# Side chain changes in a minibinder against a MIB/HERC2 domain

The target is the MIB/HERC2 domain of human putative HERC2-like protein 3: SGPELAAMMKIGTRVMRGVDWKWGDQDRPPPGLGRVIGELGEDGWIRVQWDTGSTNSYRMGKEGNYDLKLAELP

The starting design is a helical minibinder of 88 residues: MSEKIKKLKKKFKKKAEKLFKLLDEPGAKELSKDYKDFLRHNTNEALGIVENLDEKFSEKEKEMIIKNHEAFVNINIKKVKKAIKAKQ

Structure prediction before any mutation:
């Protein structure tokens, strides 16, 4: 579930776009993998660095939205 | 702190303020709430990062960090301006 996913996200956790993603191609090019680089805030935002090097914060709980999910390692 | 880095910080702050002012325009009412929240959150976060750059970073690294955040703000200024104009 979204809250369970958010509770599992710690610095270093591998992530990819989740069910509420609406930010276009920020996670591209494929494979669309990143890592958590900051603690989940009380406001429901968490900072991610994509493997391409770019960073942004995404929603993990803000108003019930979950932009990210755990990435499955190959 | 070098004069170049001081100028880059000042330039970034002005760009961030421009984006905030655009988001407050009546023409921005039709923009998605989620998109505006995303821009406000990420731009505020960038302001903090740029203002509190770690002194252990070289001048080149500081410049790169500021310019990367400026690129994010610049792209979204253009997108928001385009969306506002399309609604007029």
């Amino acid at each position: 579930s979204g809250p369970e996913l958010a509770a599992m996200m710690k610095i270093g956790t591998r992530v990819m776009r989740g069910v509420d993603w609406k930010w276009g191609d920020q996670d591209r090019p494929p494979p669309g993998l990143g890592r958590v680089i900051g603690e989940l805030g009380e406001d429901g935002w968490i900072r991610v660095q994509w493997d391409t090097g770019s960073t942004n914060s995404y929603r993990m709980g803000k108003e019930g939205n979950y932009d990210l999910k755990l990435a499955e390692l190959p | 702190m070098s004069e170049k880095i001081k100028k880059l910080k000042k330039k970034f702050k002005k760009k961030a303020e421009k984006l905030f002012k655009l988001l407050d325009e009546p023409g921005a009412k039709e923009l998605s709430k989620d998109y505006k929240d995303f821009l406000r959150h990420n731009t505020n976060e960038a302001l903090g990062i740029v203002e509190n750059l770690d002194e252990k970073f070289s001048e080149k690294e500081k410049e790169m960090i500021i310019k990367n955040h400026e690129a994010f703000v610049n792209i979204n200024i253009k997108k928001v301006k385009k969306a506002i104009k399309a609604k007029q």

The site spans several target strands and nearby loops. It offers the aromatic residues W23, W45 and Y58, a polar stretch from S54 to S57, the basic residues K22, R47, R59 and K62, and the acidic D43 and E63. The binder meets it mainly with its second helix.

Every structure and every verdict on binding here comes from computation, not measurement. Each variant is compared with the template, the best design up to that point.

1. The first variant changes I to V at position 49 and A to L at position 83. Binder I49 rests against target R47, while A83 has no lasting contact with the target. The pair is expected to make little difference, so the template stays. The shorter V49 only grazes R47 and L83 gains no partner, which suggests that close packing at position 49 is dispensable.

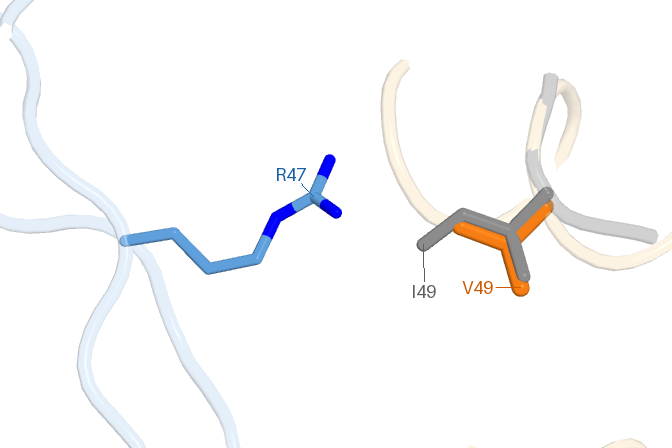
I to V at position 49 beside target R47, with the old side chain gray, the new one orange and the target residue blue. Only one of the repeated predictions is pictured each time, with dashes for its possible hydrogen bonds; the description keeps to bonds found in a majority of the models.

2. Next comes A to Q at position 46, a second-helix site where alanine does not engage the target. This is expected to help slightly, and the variant becomes the template. Q46 brushes target N56, so a longer polar side chain may suit this polar strand.

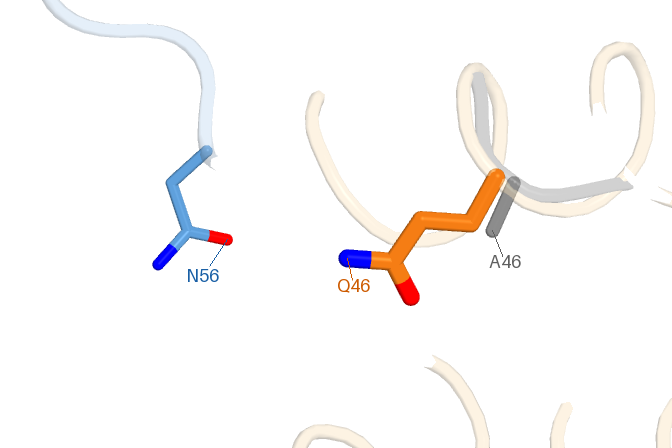
A to Q at position 46, with target N56.

3. The mutation E to H at position 45 replaces a glutamate that forms a salt bridge with target R47 and a hydrogen bond with target S57. It is expected to hurt badly and is dropped. The binder can no longer be placed with confidence. Histidine is shorter and lacks the negative charge, so it probably cannot serve both partners.

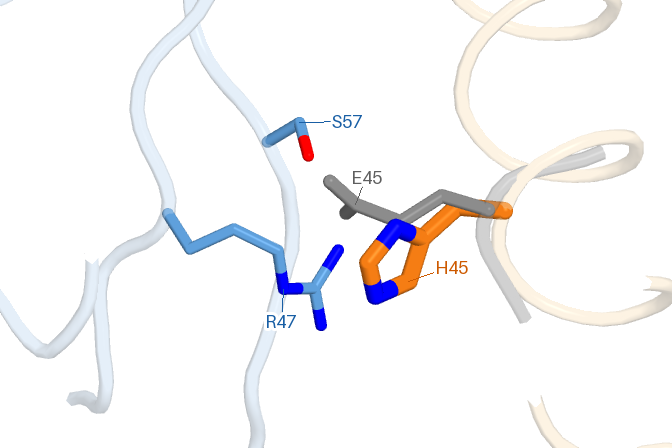
E to H at position 45, with target R47 and S57.

4. This variant combines F to M at position 38 with E to N at position 45. Binder F38 nestles among target W23, Q26, W45, N56 and Y58, while E45 holds target R47 and S57. Together they are expected to hurt severely, and neither is kept. No reliable binding arrangement emerges. Losing the ring, the charge or both could be responsible.

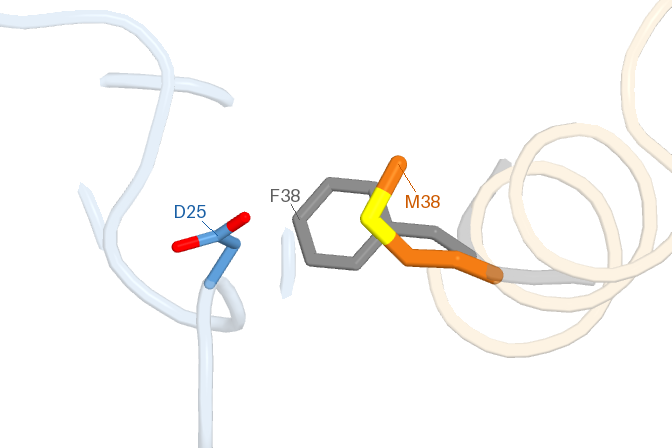
F to M at position 38, with the old binder laid onto the new pose and target D25 drawn.

5. E to K at position 17, in the first helix, comes with K to L at position 36, in the second. Neither original residue contacts the target consistently. Predicted binding is about level, and the template stands. The new side chains also find no partner, though contacts shift elsewhere. Binder Y35 settles against target W23 and binder Q46 hydrogen bonds to target N56. Meanwhile, binder D34 and F38 lose packing with target K22 and N56, respectively, and binder K33 nears the like-charged target K62. These changes may cancel out.

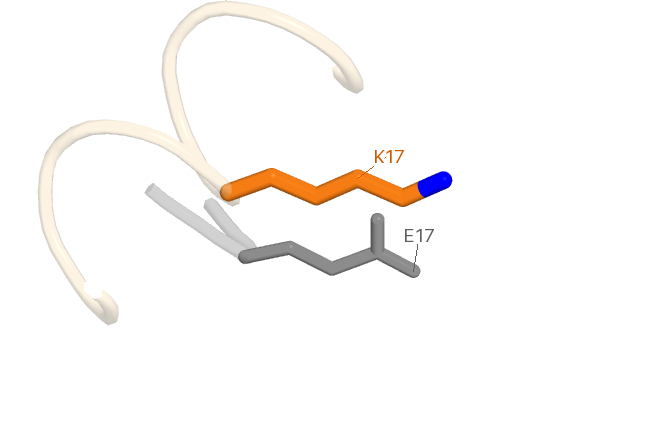
E to K at position 17, with no target residue near enough to draw.

6. Here the mutations are P to E at position 26, in a loop, and G to A at position 48, in the second helix. Neither site has a steady target partner. The pair is expected neither to help nor to hurt, and is set aside. E26 and A48 remain uninvolved. Alanine generally favors a helix more than glycine does, but no benefit shows in this pairing.

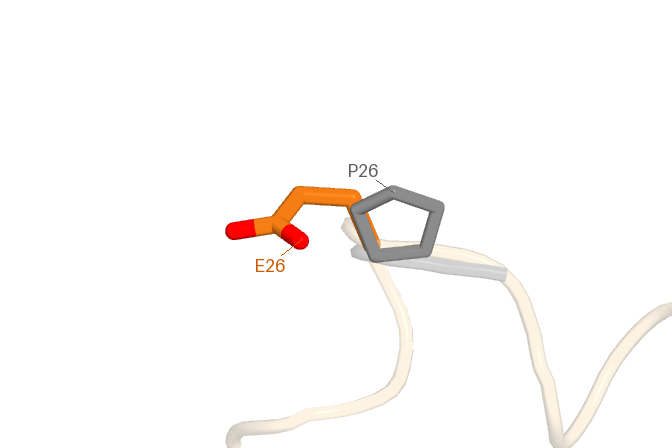
P to E at position 26, with no target residue within drawing range.

7. D to M at position 34 replaces an aspartate that lies against target K22, forms salt bridges with K22 and R59, and sits near the target's acidic E63. The change is expected to hurt greatly, so aspartate stays. With methionine, the modelled complex has no dependable arrangement. The two salt bridges apparently outweigh any repulsion from E63, and a neutral side chain cannot supply them.

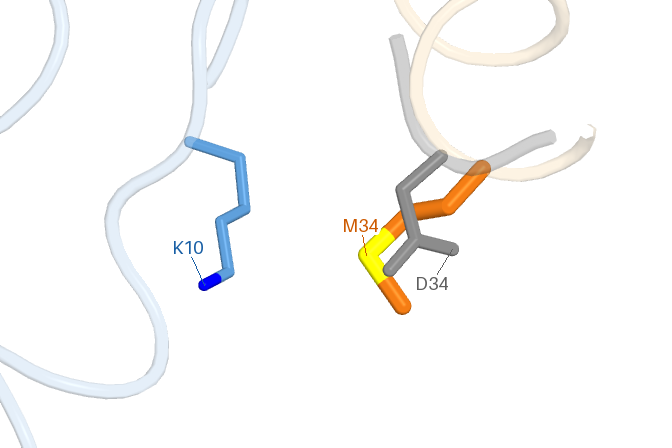
D to M at position 34, with the old binder laid onto the new pose and target K10 drawn.

8. F to G at position 38 removes the ring seated among target W23, Q26, W45, N56 and Y58. On its own, this mutation is expected to hurt badly, and it is rejected. The binder's placement becomes uncertain. Glycine probably leaves the aromatic patch unfilled and may also loosen the helix.

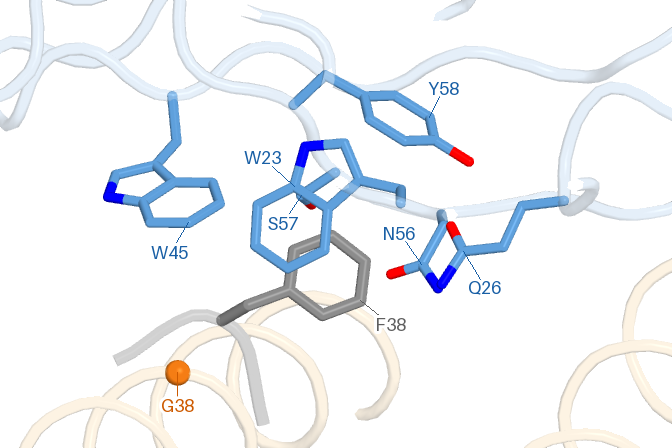
F to G at position 38, with target W23, Q26, W45, N56, S57 and Y58.

9. Two asparagines without lasting target contacts change together: N to G at position 44, in the second helix, and N to D at position 68, in the third. They are expected to help a little, and both enter the template. G44 makes no steady contact, while D68 skims target G53, S54 and T55. Binder H69 gains a hydrogen bond to target R47, and binder K33 approaches the like-charged target K62. Closer engagement of the third helix may explain the gain, but neither mutation can be credited alone.

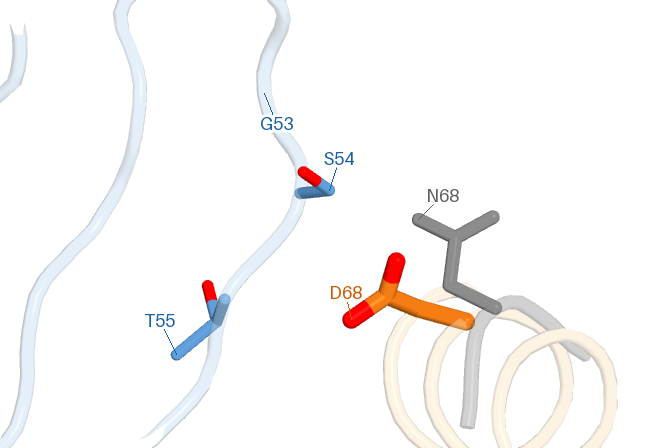
N to D at position 68, with target G53, S54 and T55.

10. This variant pairs D to E at position 37 with Q to A at position 46. Binder D37 sits near the like-charged target E63, and Q46 lightly touches target T55 and N56. The combination is expected to hurt, leaving the template unchanged. E37 reaches target K62 for a salt bridge but stays near E63, and A46 loses touch with the strand. The hydrogen bond from binder H69 and the packing of binder D34 disappear, although binder E45 and D68 gain packing. Undoing the earlier mutation at position 46 may contribute. A new salt bridge does not guarantee a better prediction.

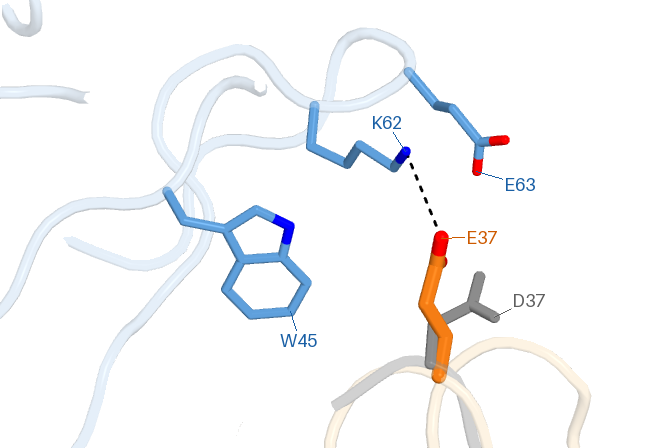
D to E at position 37, with target W45, K62 and E63.

11. Y to Q at position 35 accompanies F to N at position 38. Binder Y35 leans on target W23, which is also part of the patch around binder F38. This pair is expected to hurt severely and is discarded. No trustworthy placement results. Polar amides are probably poor substitutes for rings here, although the share due to position 35 cannot be separated.

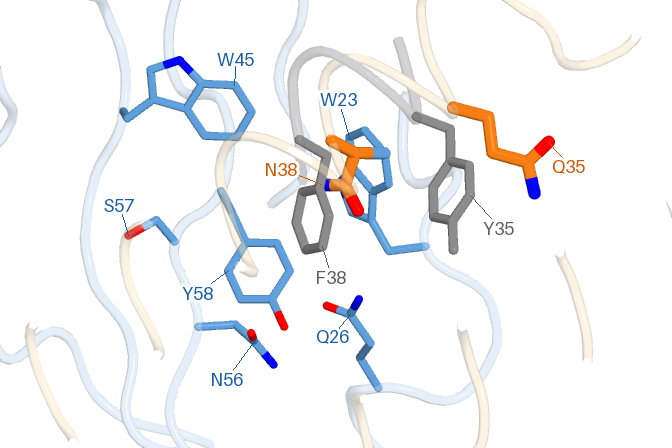
F to N at position 38 and Y to Q at position 35, with target W23, Q26, W45, N56, S57 and Y58.

12. D to Q at position 68 alters the residue that skims target G53, S54 and T55. Little change in binding is expected, so the template keeps aspartate. Q68 hydrogen bonds to the backbone of G53, while binder H69 loses its bond to target R47 and binder K33 moves away from target K62. One hydrogen bond may offset the other, and a negative charge at position 68 seems unnecessary.

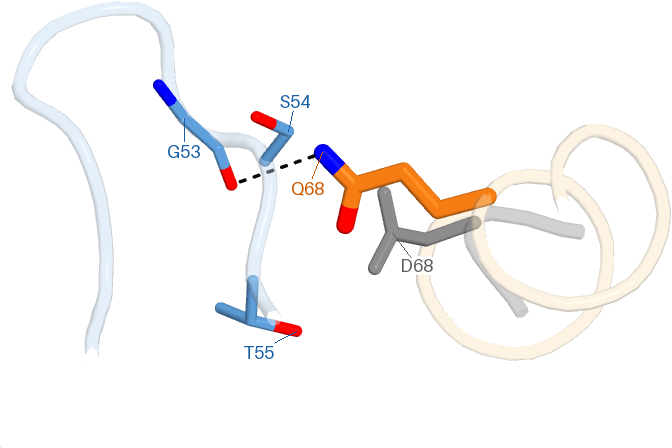
D to Q at position 68, with target G53, S54 and T55.

13. K to H at position 33 is joined by H to M at position 41. Binder K33 forms a salt bridge with target E63 close to target K62, and binder H41 lies against target W45. These mutations are expected to hurt and are not retained. The binder sits differently, with neither new residue holding a contact. The salt bridge, the ring packing or both may help set its orientation.

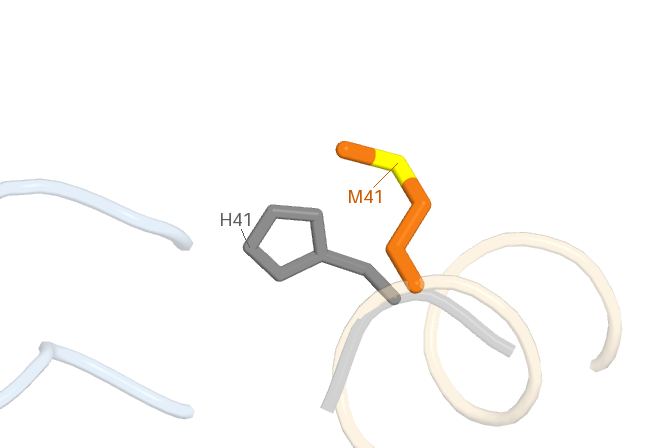
H to M at position 41, with the old binder laid onto the new pose and no target residue close enough to draw.

14. N to H at position 42 replaces an amide that fits against target S57 and hydrogen bonds to its backbone. Histidine is expected to hurt, so asparagine remains. The binder adopts another pose, in which H42 packs and hydrogen bonds with target R35 and Q49. The bulkier ring probably cannot reproduce asparagine's fit against the strand.

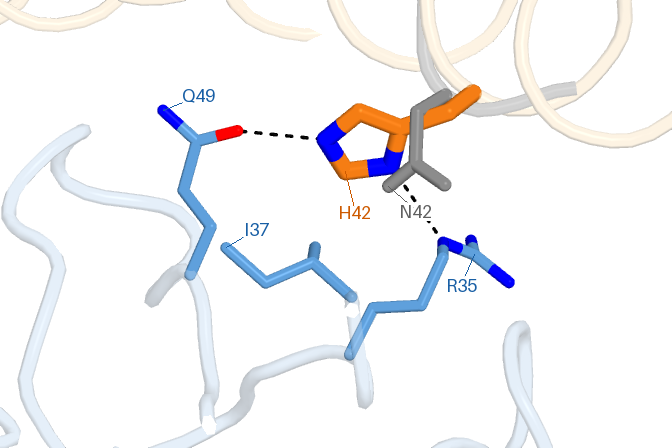
N to H at position 42, with the old binder laid onto the new pose and target R35, I37 and Q49 drawn.

15. S to D at position 32, in the loop before the second helix, comes with K to N at position 87, in the third helix. Neither original residue has a regular target partner. The pair is expected to help and becomes the template. D32 forms a salt bridge with target K22, while N87 stays uninvolved. A second acid beside K22 is the likelier cause, though neither mutation is tested alone.

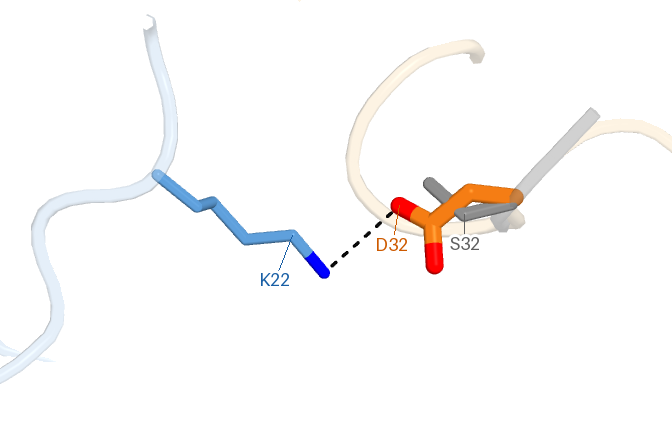
S to D at position 32, with target K22.

The best design overall is this variant: MSEKIKKLKKKFKKKAEKLFKLLDEPGAKELDKDYKDFLRHNTGEQLGIVENLDEKFSEKEKEMIIKDHEAFVNINIKKVKKAIKANQ

It carries S to D at position 32, N to G at position 44, A to Q at position 46, N to D at position 68 and K to N at position 87. Together these are expected to help greatly relative to the start, and the modelled interface is moderately confident.

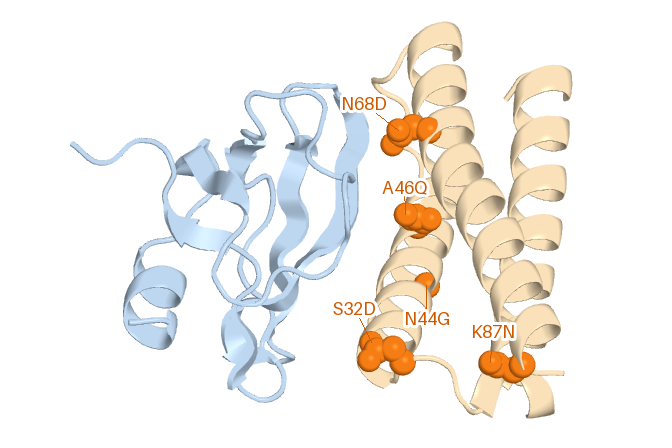
The final complex, with the target pale blue, the binder pale orange and side chains that differ from the start as orange spheres.

For this target, the predictions favor a helix with an aromatic anchor flanked by acids. Binder F38 fills the patch around target W23, W45 and Y58, binder D34 pairs with target K22 and R59, and binder E45 engages target R47 and S57. A compact amide at binder position 42 suits the target's S57 backbone.

With less certainty, the predictions favor an acid at binder position 32 facing target K22, a lysine at 33 facing target E63, and rings at 35 and 41 against target W23 and W45. Glutamine at binder position 46 brings a slight predicted benefit, although it holds no steady contact in the final model, and position 68 accepts either aspartate or glutamine. The changes to avoid are stripping the ring from position 38, neutralizing 34 or 45, and putting a bulkier side chain such as histidine at 42.